# A nanobody against a *Methanothrix* glutaredoxin: interface notes

## The site and the starting nanobody

The most distinctive feature of this site is a tryptophan near the target's C-terminus, on a helix that also carries a leucine, an arginine and a glutamate. A second tryptophan lies in a nearby loop, and a strand beside them adds small and greasy side chains next to another arginine. The target is a glutaredoxin from an unclassified *Methanothrix*, a member of a family of small thiol-disulfide redox proteins.

Target sequence: MQACHGSPGMADLIRIYTRPQCIDSEKIKAALQEQNWTFTELSWDDHFADISTDLRLAGKITEPSDLVSPVIRAGGVWITSCEARRLWLK

The binder is a nanobody, a single antibody domain that meets its target mainly through three loops, CDR1 to CDR3.

Starting nanobody: QVQLVESGGGLAKPGGSLRLSCVATGTIFSESTVGWYRQAPGKDRELVAEIAPNGIPNYADSVKGRFTISRDDAKNAVYLQMSDLKSEDTAVYYCNIVRLYDDGGIYSLDMYWGQGTRVTVSS

A model of the two together, with the target as the first chain:
């Protein structure tokens, strides 16, 4: 657990973009909660164009069909579903 | 132990300029994405600007053309040059540093926030 978040208080800038009925989305949300991360949940479908563009520019995907839910934004860093599983489910 | 220290906030008139600084210790700054967020009273914290290790910046639409972010990896520092300040820029500004890394298959996320520096723009 990253215990050294700077200041507490206002909403963390962890954003998780999820789809309905996505098991990985639910597992990762549960792990974030259990490990005391504060996050905001946003709809994947509502933000798909922005997610697609940003992850491609960050070099995390090559094309939109590479996207797998969920994705996470932590500060200025995009985290793919695969990376999130390695971070929070192991 | 990671520490982030912001400075450079204060009082400015509309159209004025301020330069914010954030100095980091205890992390690998050159491998980190660093940035500035702000929070006005009664509002959520929002992105202002960020800059990746490769030097590519990203700005919120509301500050494009007025603010410039830069980094100095030798000094472990990130800067925000704020020009043409407006009253809606009034907020507490927070430095953020994020590093995602894989060390032999073990993933880690380092994310830290500064204590904030207040910027007030008033006529």
């Amino acid at each position: 657990m990253q215990a050294c978040h700077g200041s507490p208080g206002m909403a963390d800038l962890i954003r998780i973009y999820t789809r309905p009925q996505c098991i990985d989305s639910e597992k990762i949300k549960a792990a974030l909660q259990e490990q005391n991360w504060t996050f905001t949940e946003l709809s994947w479908d509502d933000h798909f164009a922005d997610i697609s563009t940003d992850l491609r520019l960050a070099g995390k995907i090559t094309e939109p069909s590479d996207l797998v839910s969920p994705v996470i934004r932590a500060g200025g860093v995009w985290i793919t579903s695969c990376e999130a599983r390695r971070l929070w489910l192991k | 132990q990671v520490q982030l220290v912001e400075s450079g906030g204060g009082l400015a008139k509309p159209g004025g300029s301020l330069r914010l600084s954030c100095v980091a210790t205890g992390t690998i700054f050159s491998e980190s994405t660093v940035g500035w967020y702000r929070q006005a009273p009664g509002k959520d914290r929002e992105l202002v600007a960020e800059i990746a290790p490769n030097g590519i910046p990203n700005y919120a639409d509301s500050v494009k053309g007025r603010f410039t972010i830069s980094r100095d990896d030798a000094k472990n520092a990130v800067y925000l040059q704020m020009s043409d300040l407006k009253s809606e820029d009034t907020a507490v500004y927070y430095c953020n540093i994020v590093r995602l890394y894989d060390d032999g298959g073990i993933y880690s996320l380092d994310m830290y926030w500064g204590q904030g520096t207040r910027v007030t723009v008033s006529s």

Residues are numbered sequentially along each chain. Structures and outcomes alike are computed, not measured: each outcome reflects how a structure prediction model rates the variant's interface. Each round starts from the running best, which at first is the nanobody above.

In the starting model, the binder's CDR3 covers most of the site. Its Leu109 lies against the target's Trp37, Ala74, Ile79, Leu87 and Trp88, while Glu50 in CDR2 forms a salt bridge with the target's Arg73.

## CDR3 along the C-terminal helix

Round 1 makes one replacement in CDR3, L100V. The variant is predicted to bind worse, and the running best stays. Leu100 rests on the target's Val77 and Leu87; the shorter valine keeps only a slight contact with Val77. The binder's Leu109 also loses Ala74 and Ile79. A likely reason is that valine is too small to fill the space leucine occupied.

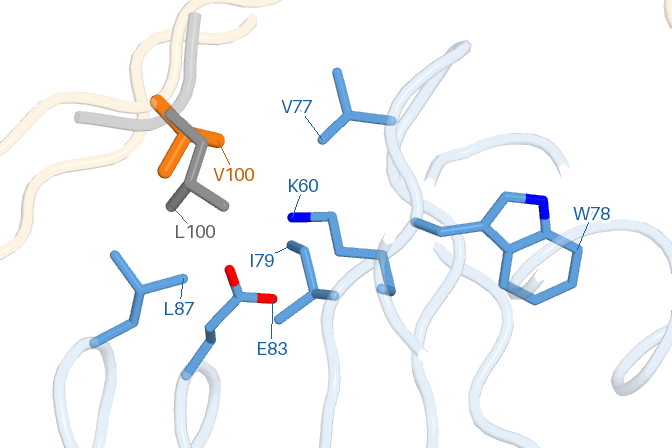
*L100V in CDR3, with the old side chain in gray, the new one in orange and target residues, including Val77 and Leu87, in blue. The close-ups each come from a single predicted structure, whose polar contacts are dashed; the text goes by what most predictions agree on, which may be fewer bonds.*

Round 2 pairs two CDR3 replacements, D102T and Y107F. Together they leave the modelled interaction about where it was, so the running best is kept. Residue 102 only grazes the target's Arg86 before and after. Phe107 covers the same target residues as Tyr107 did: Glu83, Arg86 and Leu87. The aromatic ring remains, which suggests that the tyrosine's hydroxyl matters little here, though two edits could also offset each other.

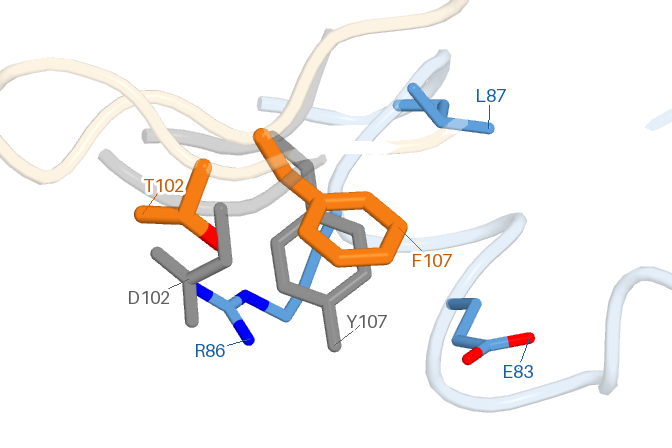
*Y107F and D102T beside the target's Glu83, Arg86 and Leu87.*

Round 3 combines L109T and Y112L, both late in CDR3. Predicted affinity decreases sharply, and the variant is dropped. Leu109 begins with five target neighbours, two of them tryptophans, whereas Tyr112 only brushes His5 and Gly6. With both replaced, the model no longer places either residue dependably. Threonine is smaller and more polar than leucine, a plausible handicap in such greasy surroundings, but the round doesn't separate the two edits.

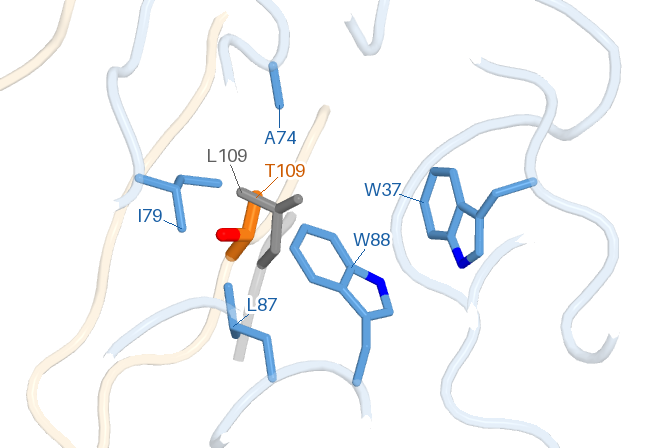
*L109T among the target's Trp37, Ala74, Ile79, Leu87 and Trp88.*

## The CDR3 stretch facing Trp37

Round 4 brings S108R and M111I, again in CDR3. The pair comes out ahead in the prediction and becomes the running best. Position 108 touches the target's Leu87 only lightly, as serine or as arginine. Position 111 changes partners: methionine sits on Ile14 and Ala74, isoleucine on Leu13 and Trp37. Both side chains are hydrophobic and suit this greasy patch, so the contacts alone don't explain the gain, nor can it be assigned to either edit.

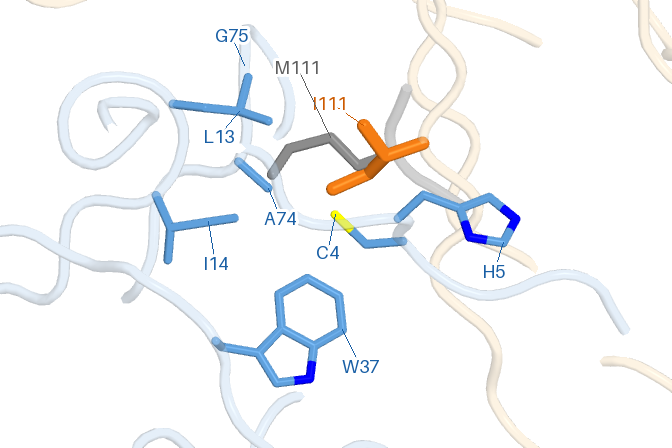
*M111I near the target's Leu13, Ile14, Trp37 and Ala74.*

Round 5 joins E50K in CDR2 to L109V in CDR3. This variant falls far behind the running best, which stands. Glu50 pairs with the target's Arg73, and its side chain hydrogen-bonds to the backbone of Gly76; Leu109 still holds its five neighbours. Neither new residue gets a dependable placement. Lysine would set positive charge against positive Arg73, a probable penalty, but the shortened side chain at 109 may share the blame.

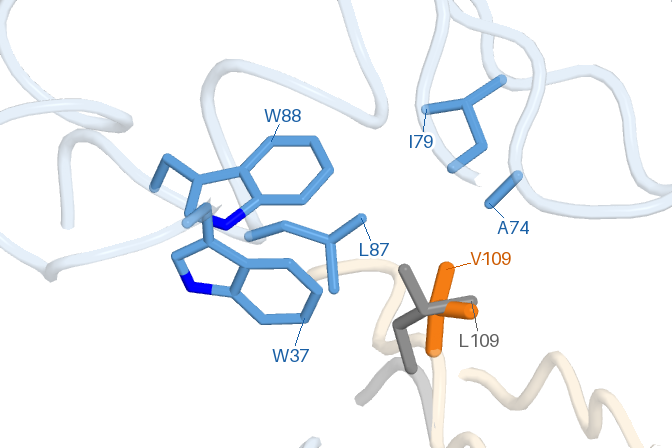
*L109V laid onto the earlier design's pose, with the target's Trp37, Ala74, Ile79, Leu87 and Trp88.*

Round 6 tests position 109 by itself, with L109I. The modelled interaction gets weaker, and leucine is retained. Isoleucine still meets the target's Trp37 and Leu87 but gives up Ala74, Ile79 and Trp88. Since the two side chains are equally large and similarly greasy, the loss probably comes from shape: isoleucine branches closer to the backbone.

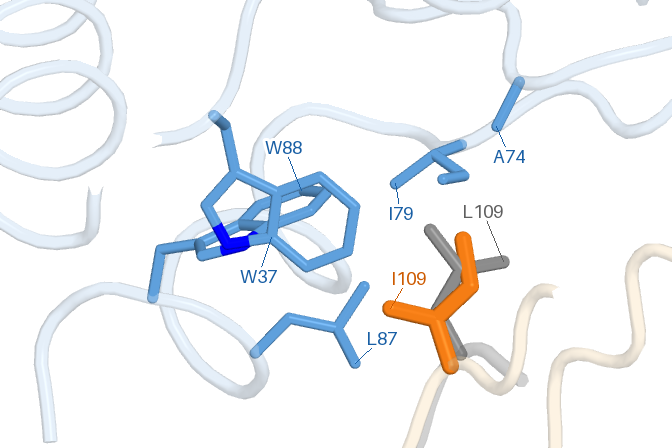
*L109I beside the target's Trp37, Ala74, Ile79, Leu87 and Trp88.*

## CDR1 at the glycine loop

Round 7 moves to CDR1 with a single replacement, T33S. It outperforms the running best by a wide margin in silico and takes its place. Thr33 already lies against the target's Gly76; Ser33 stays there and adds a side-chain hydrogen bond to that glycine's backbone. Elsewhere, the binder's Tyr37 reaches Asp12, Pro53 reaches Val77, and the Asn54 side chain hydrogen-bonds to the backbone of Leu57. Both residues carry a hydroxyl, so serine's smaller size may be what allows the closer fit.

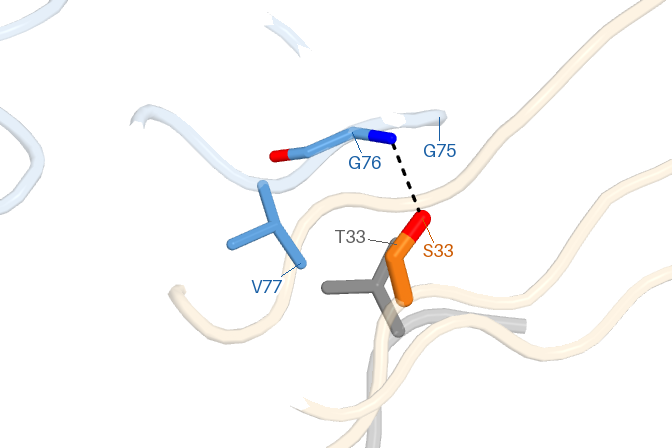
*T33S at the target's Gly75, Gly76 and Val77.*

## The CDR3 core and the Arg73 contact

Round 8 changes three CDR3 residues: V98Q, L109I and Y112F. Predicted affinity drops heavily, and the running best is unchanged. Val98 had rested on the target's Ala74 and Val77, and Leu109 on its usual five residues, while Tyr112 had no steady partner. None of the three new side chains is placed dependably. L109I is already unfavourable alone; polar glutamine in place of valine may add to the damage, though this round can't show how much.

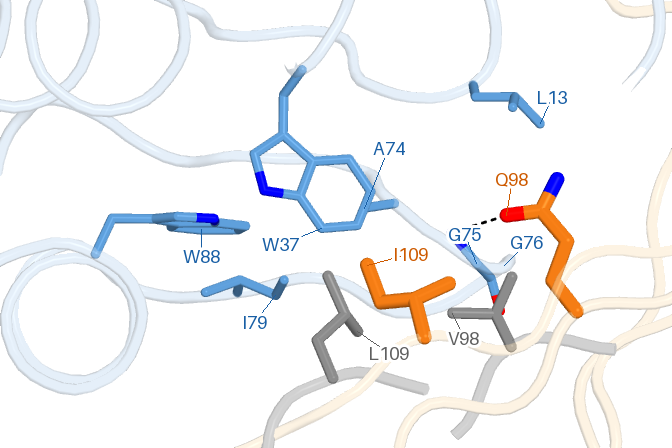
*L109I and V98Q near target residues including Trp37, Ala74, Gly76, Ile79 and Trp88.*

Round 9 introduces L109R and I111L. The result is much worse in the prediction, and neither edit is carried forward. Before the change, Leu109 fills its place between the target's tryptophans and Ile111 touches Leu13 and Trp37. Afterwards, neither position has a reliable pose. A charged, longer arginine is a poor match for greasy neighbours, which probably accounts for much of the loss; the effect of I111L remains unknown.

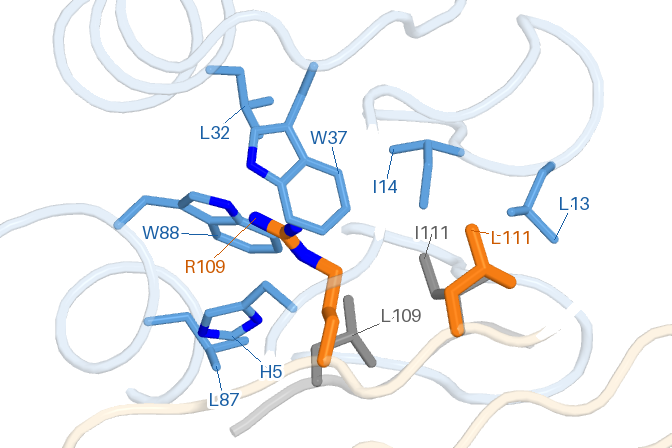
*L109R and I111L laid onto the earlier design's pose, near the target's Leu13, Ile14, Trp37, Leu87 and Trp88.*

Round 10 sets three replacements in CDR3: N96Y, Y101K and L109M. The variant is far weaker in the model, so the running best holds. Tyr96 actually gains contact with the target's Leu13 and Gly75, and residue 101 has no steady contact either way. Met109 keeps Trp37, Ala74 and Trp88 and adds Ile14, but loses Ile79 and Leu87. Around them, Ser33 shifts its hydrogen bond from Gly76 to Gly75, Leu47 loses its backbone bond to Asp12, and Pro53 leaves Val77. Added contacts evidently don't guarantee a better prediction, and the cause can't be pinned on one edit.

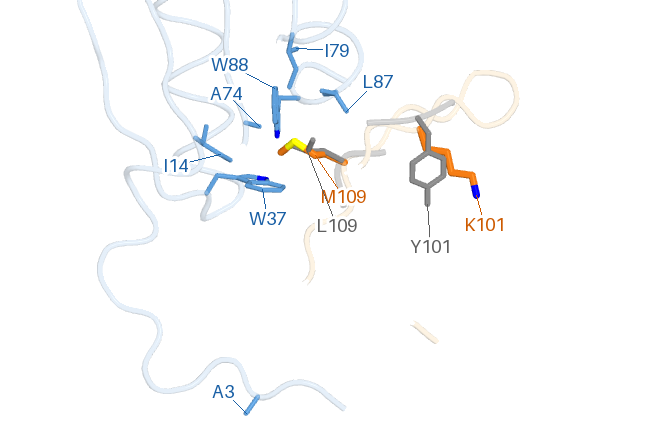
*L109M and Y101K, with target residues including Ile14, Trp37, Ala74, Ile79, Leu87 and Trp88.*

Round 11 puts E50N in CDR2 together with V98F and R108M in CDR3. It underperforms badly in silico and is set aside. Asn50 loses both the salt bridge to the target's Arg73 and the hydrogen bond to Gly76. Phe98 trades Val77 for Leu13 and Gly75 while keeping Ala74, and residue 108 still only skims Leu87. Neutral asparagine can't replace glutamate's charge, a reasonable partial explanation, although the bulkier Phe98 may also disturb the fit.

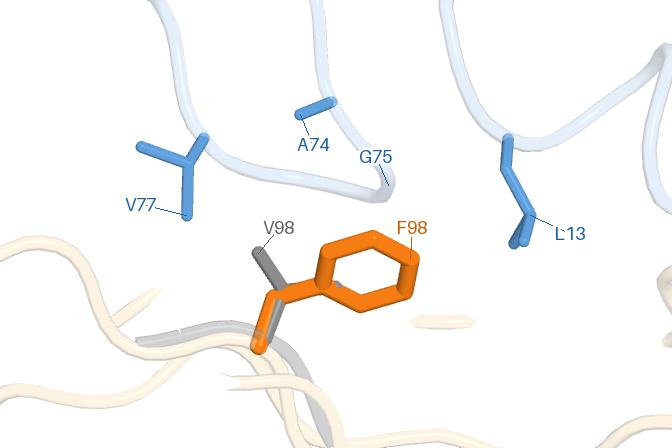
*V98F near the target's Leu13, Ala74, Gly75 and Val77.*

## The Arg86 end of CDR3

Round 12 makes three CDR3 replacements, D102E, G105Y and Y107L. The trio is predicted to bind better and becomes the running best. Yet the listed contacts hardly move: residue 102 keeps its salt bridge with the target's Arg86, the backbone of residue 105 keeps its hydrogen bond to Arg86, and residue 107 still covers Glu83, Arg86 and Leu87. The contacts therefore don't explain the gain, and no single edit can claim it.

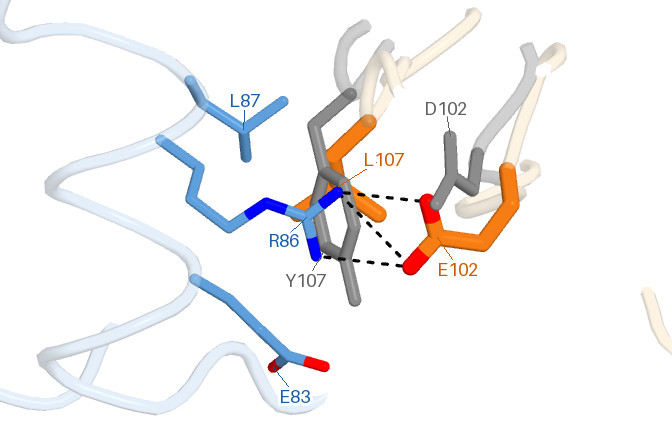
*Y107L and D102E beside the target's Glu83, Arg86 and Leu87.*

Round 13 is Y112H alone, at the end of CDR3. The prediction barely distinguishes it from the running best, which is kept. Tyr112 touches the target's Gln2; His112 has no steady partner. Other contacts reshuffle, with Glu50 gaining a salt bridge to Arg15 and Leu47 meeting Asp12, while Pro53 leaves Val77 and Trp113 leaves Leu13. The Gln2 contact thus appears dispensable, or its loss is balanced elsewhere.

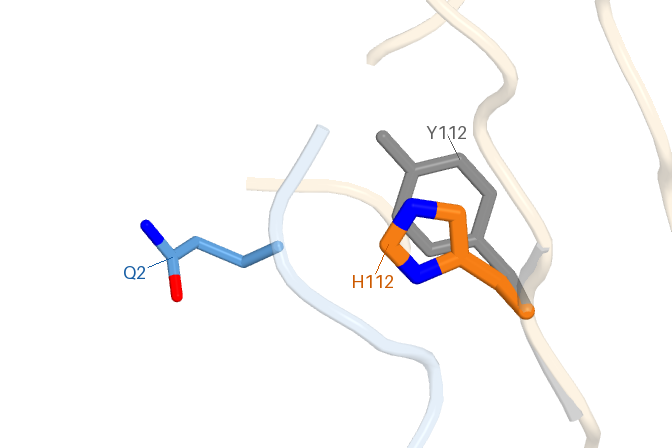
*Y112H near the target's Gln2.*

Round 14 couples L107G with L109K. The modelled interaction becomes far weaker, and both leucines stay. Leu107 covers the target's Glu83, Arg86 and Leu87, and Leu109 sits by the two tryptophans; the replacements have no dependable placement. Glycine offers no side chain to cover the helix, and lysine brings charge to a greasy site. Either could hurt, and the round doesn't divide the loss between them.

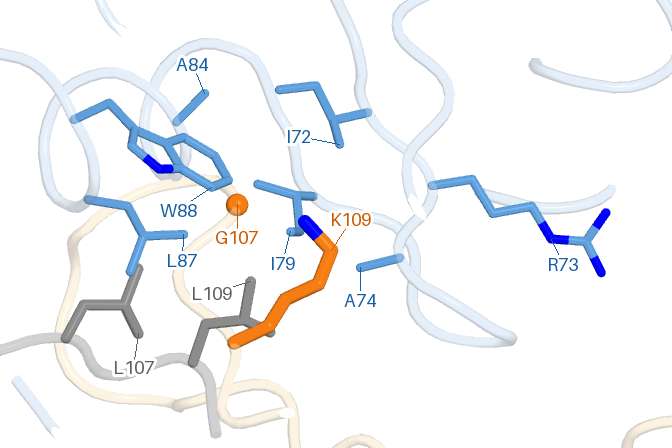
*L109K and L107G laid onto the earlier design's pose, near target residues including Ala74, Ile79, Leu87 and Trp88.*

Round 15 isolates position 102 with E102I. Predicted affinity stays essentially level, so glutamate remains. Ile102 cannot form the salt bridge to the target's Arg86 and has no steady contact at all. That bridge therefore seems to add little in the model, perhaps because a charged pair at a protein surface can be offset by water.

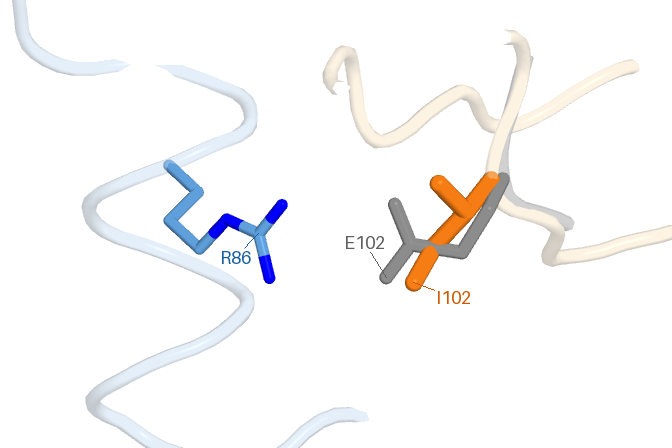
*E102I near the target's Arg86.*

Round 16 tries Y101H with Y105Q, both in CDR3. The pair matches the running best without passing it, and the design is left as it was. Residue 101 has no steady target contact in either form. At 105, the hydrogen bond to the target's Arg86 comes from the binder's backbone, so it survives the change of side chain, which fits the flat result.

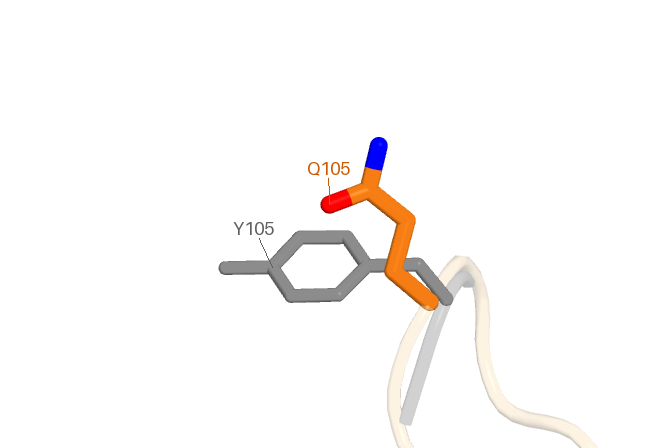
*Y105Q, with no target residue close enough to be drawn.*

## The complete interface

The overall best is the design from round 12, carrying T33S, D102E, G105Y, Y107L, S108R and M111I. It is predicted to bind far better than the starting nanobody, and its modelled interface is confident.

Final nanobody: QVQLVESGGGLAKPGGSLRLSCVATGTIFSESSVGWYRQAPGKDRELVAEIAPNGIPNYADSVKGRFTISRDDAKNAVYLQMSDLKSEDTAVYYCNIVRLYEDGYILRLDIYWGQGTRVTVSS

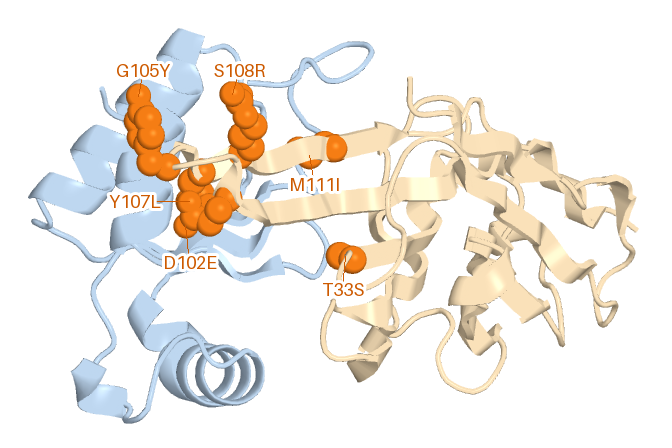
*The whole final complex, target in pale blue and binder in pale orange, with side chains that differ from the start as orange spheres.*

## What this target wants from a binder

The predictions favor a greasy CDR3 core centred on leucine at 109, facing the target's Trp37, Ala74, Ile79, Leu87 and Trp88. Isoleucine is worse there on its own, and every variant with threonine, valine, arginine, methionine or lysine at 109 falls far behind, though always alongside other edits. Leucine at 100 is also favored over valine.

In CDR1, a small hydroxyl side chain suits the target's Gly76, and serine is clearly preferred to threonine. In CDR2, glutamate at 50 matches the target's Arg73; lysine and asparagine appear only in much weaker variants, so keeping the negative charge is sensible but not proven necessary. Valine at 98 and isoleucine at 111 belong to the best design, with their alternatives tested only in combinations.

Over the target's Glu83, Arg86 and Leu87, position 107 accepts tyrosine, phenylalanine or leucine in the predictions, while glycine appears only in a failed pair. Positions 102, 105 and 112 look more forgiving: losing the Arg86 salt bridge or the Gln2 contact costs little. What to avoid most is charge, polarity or a poorly shaped side chain at 109.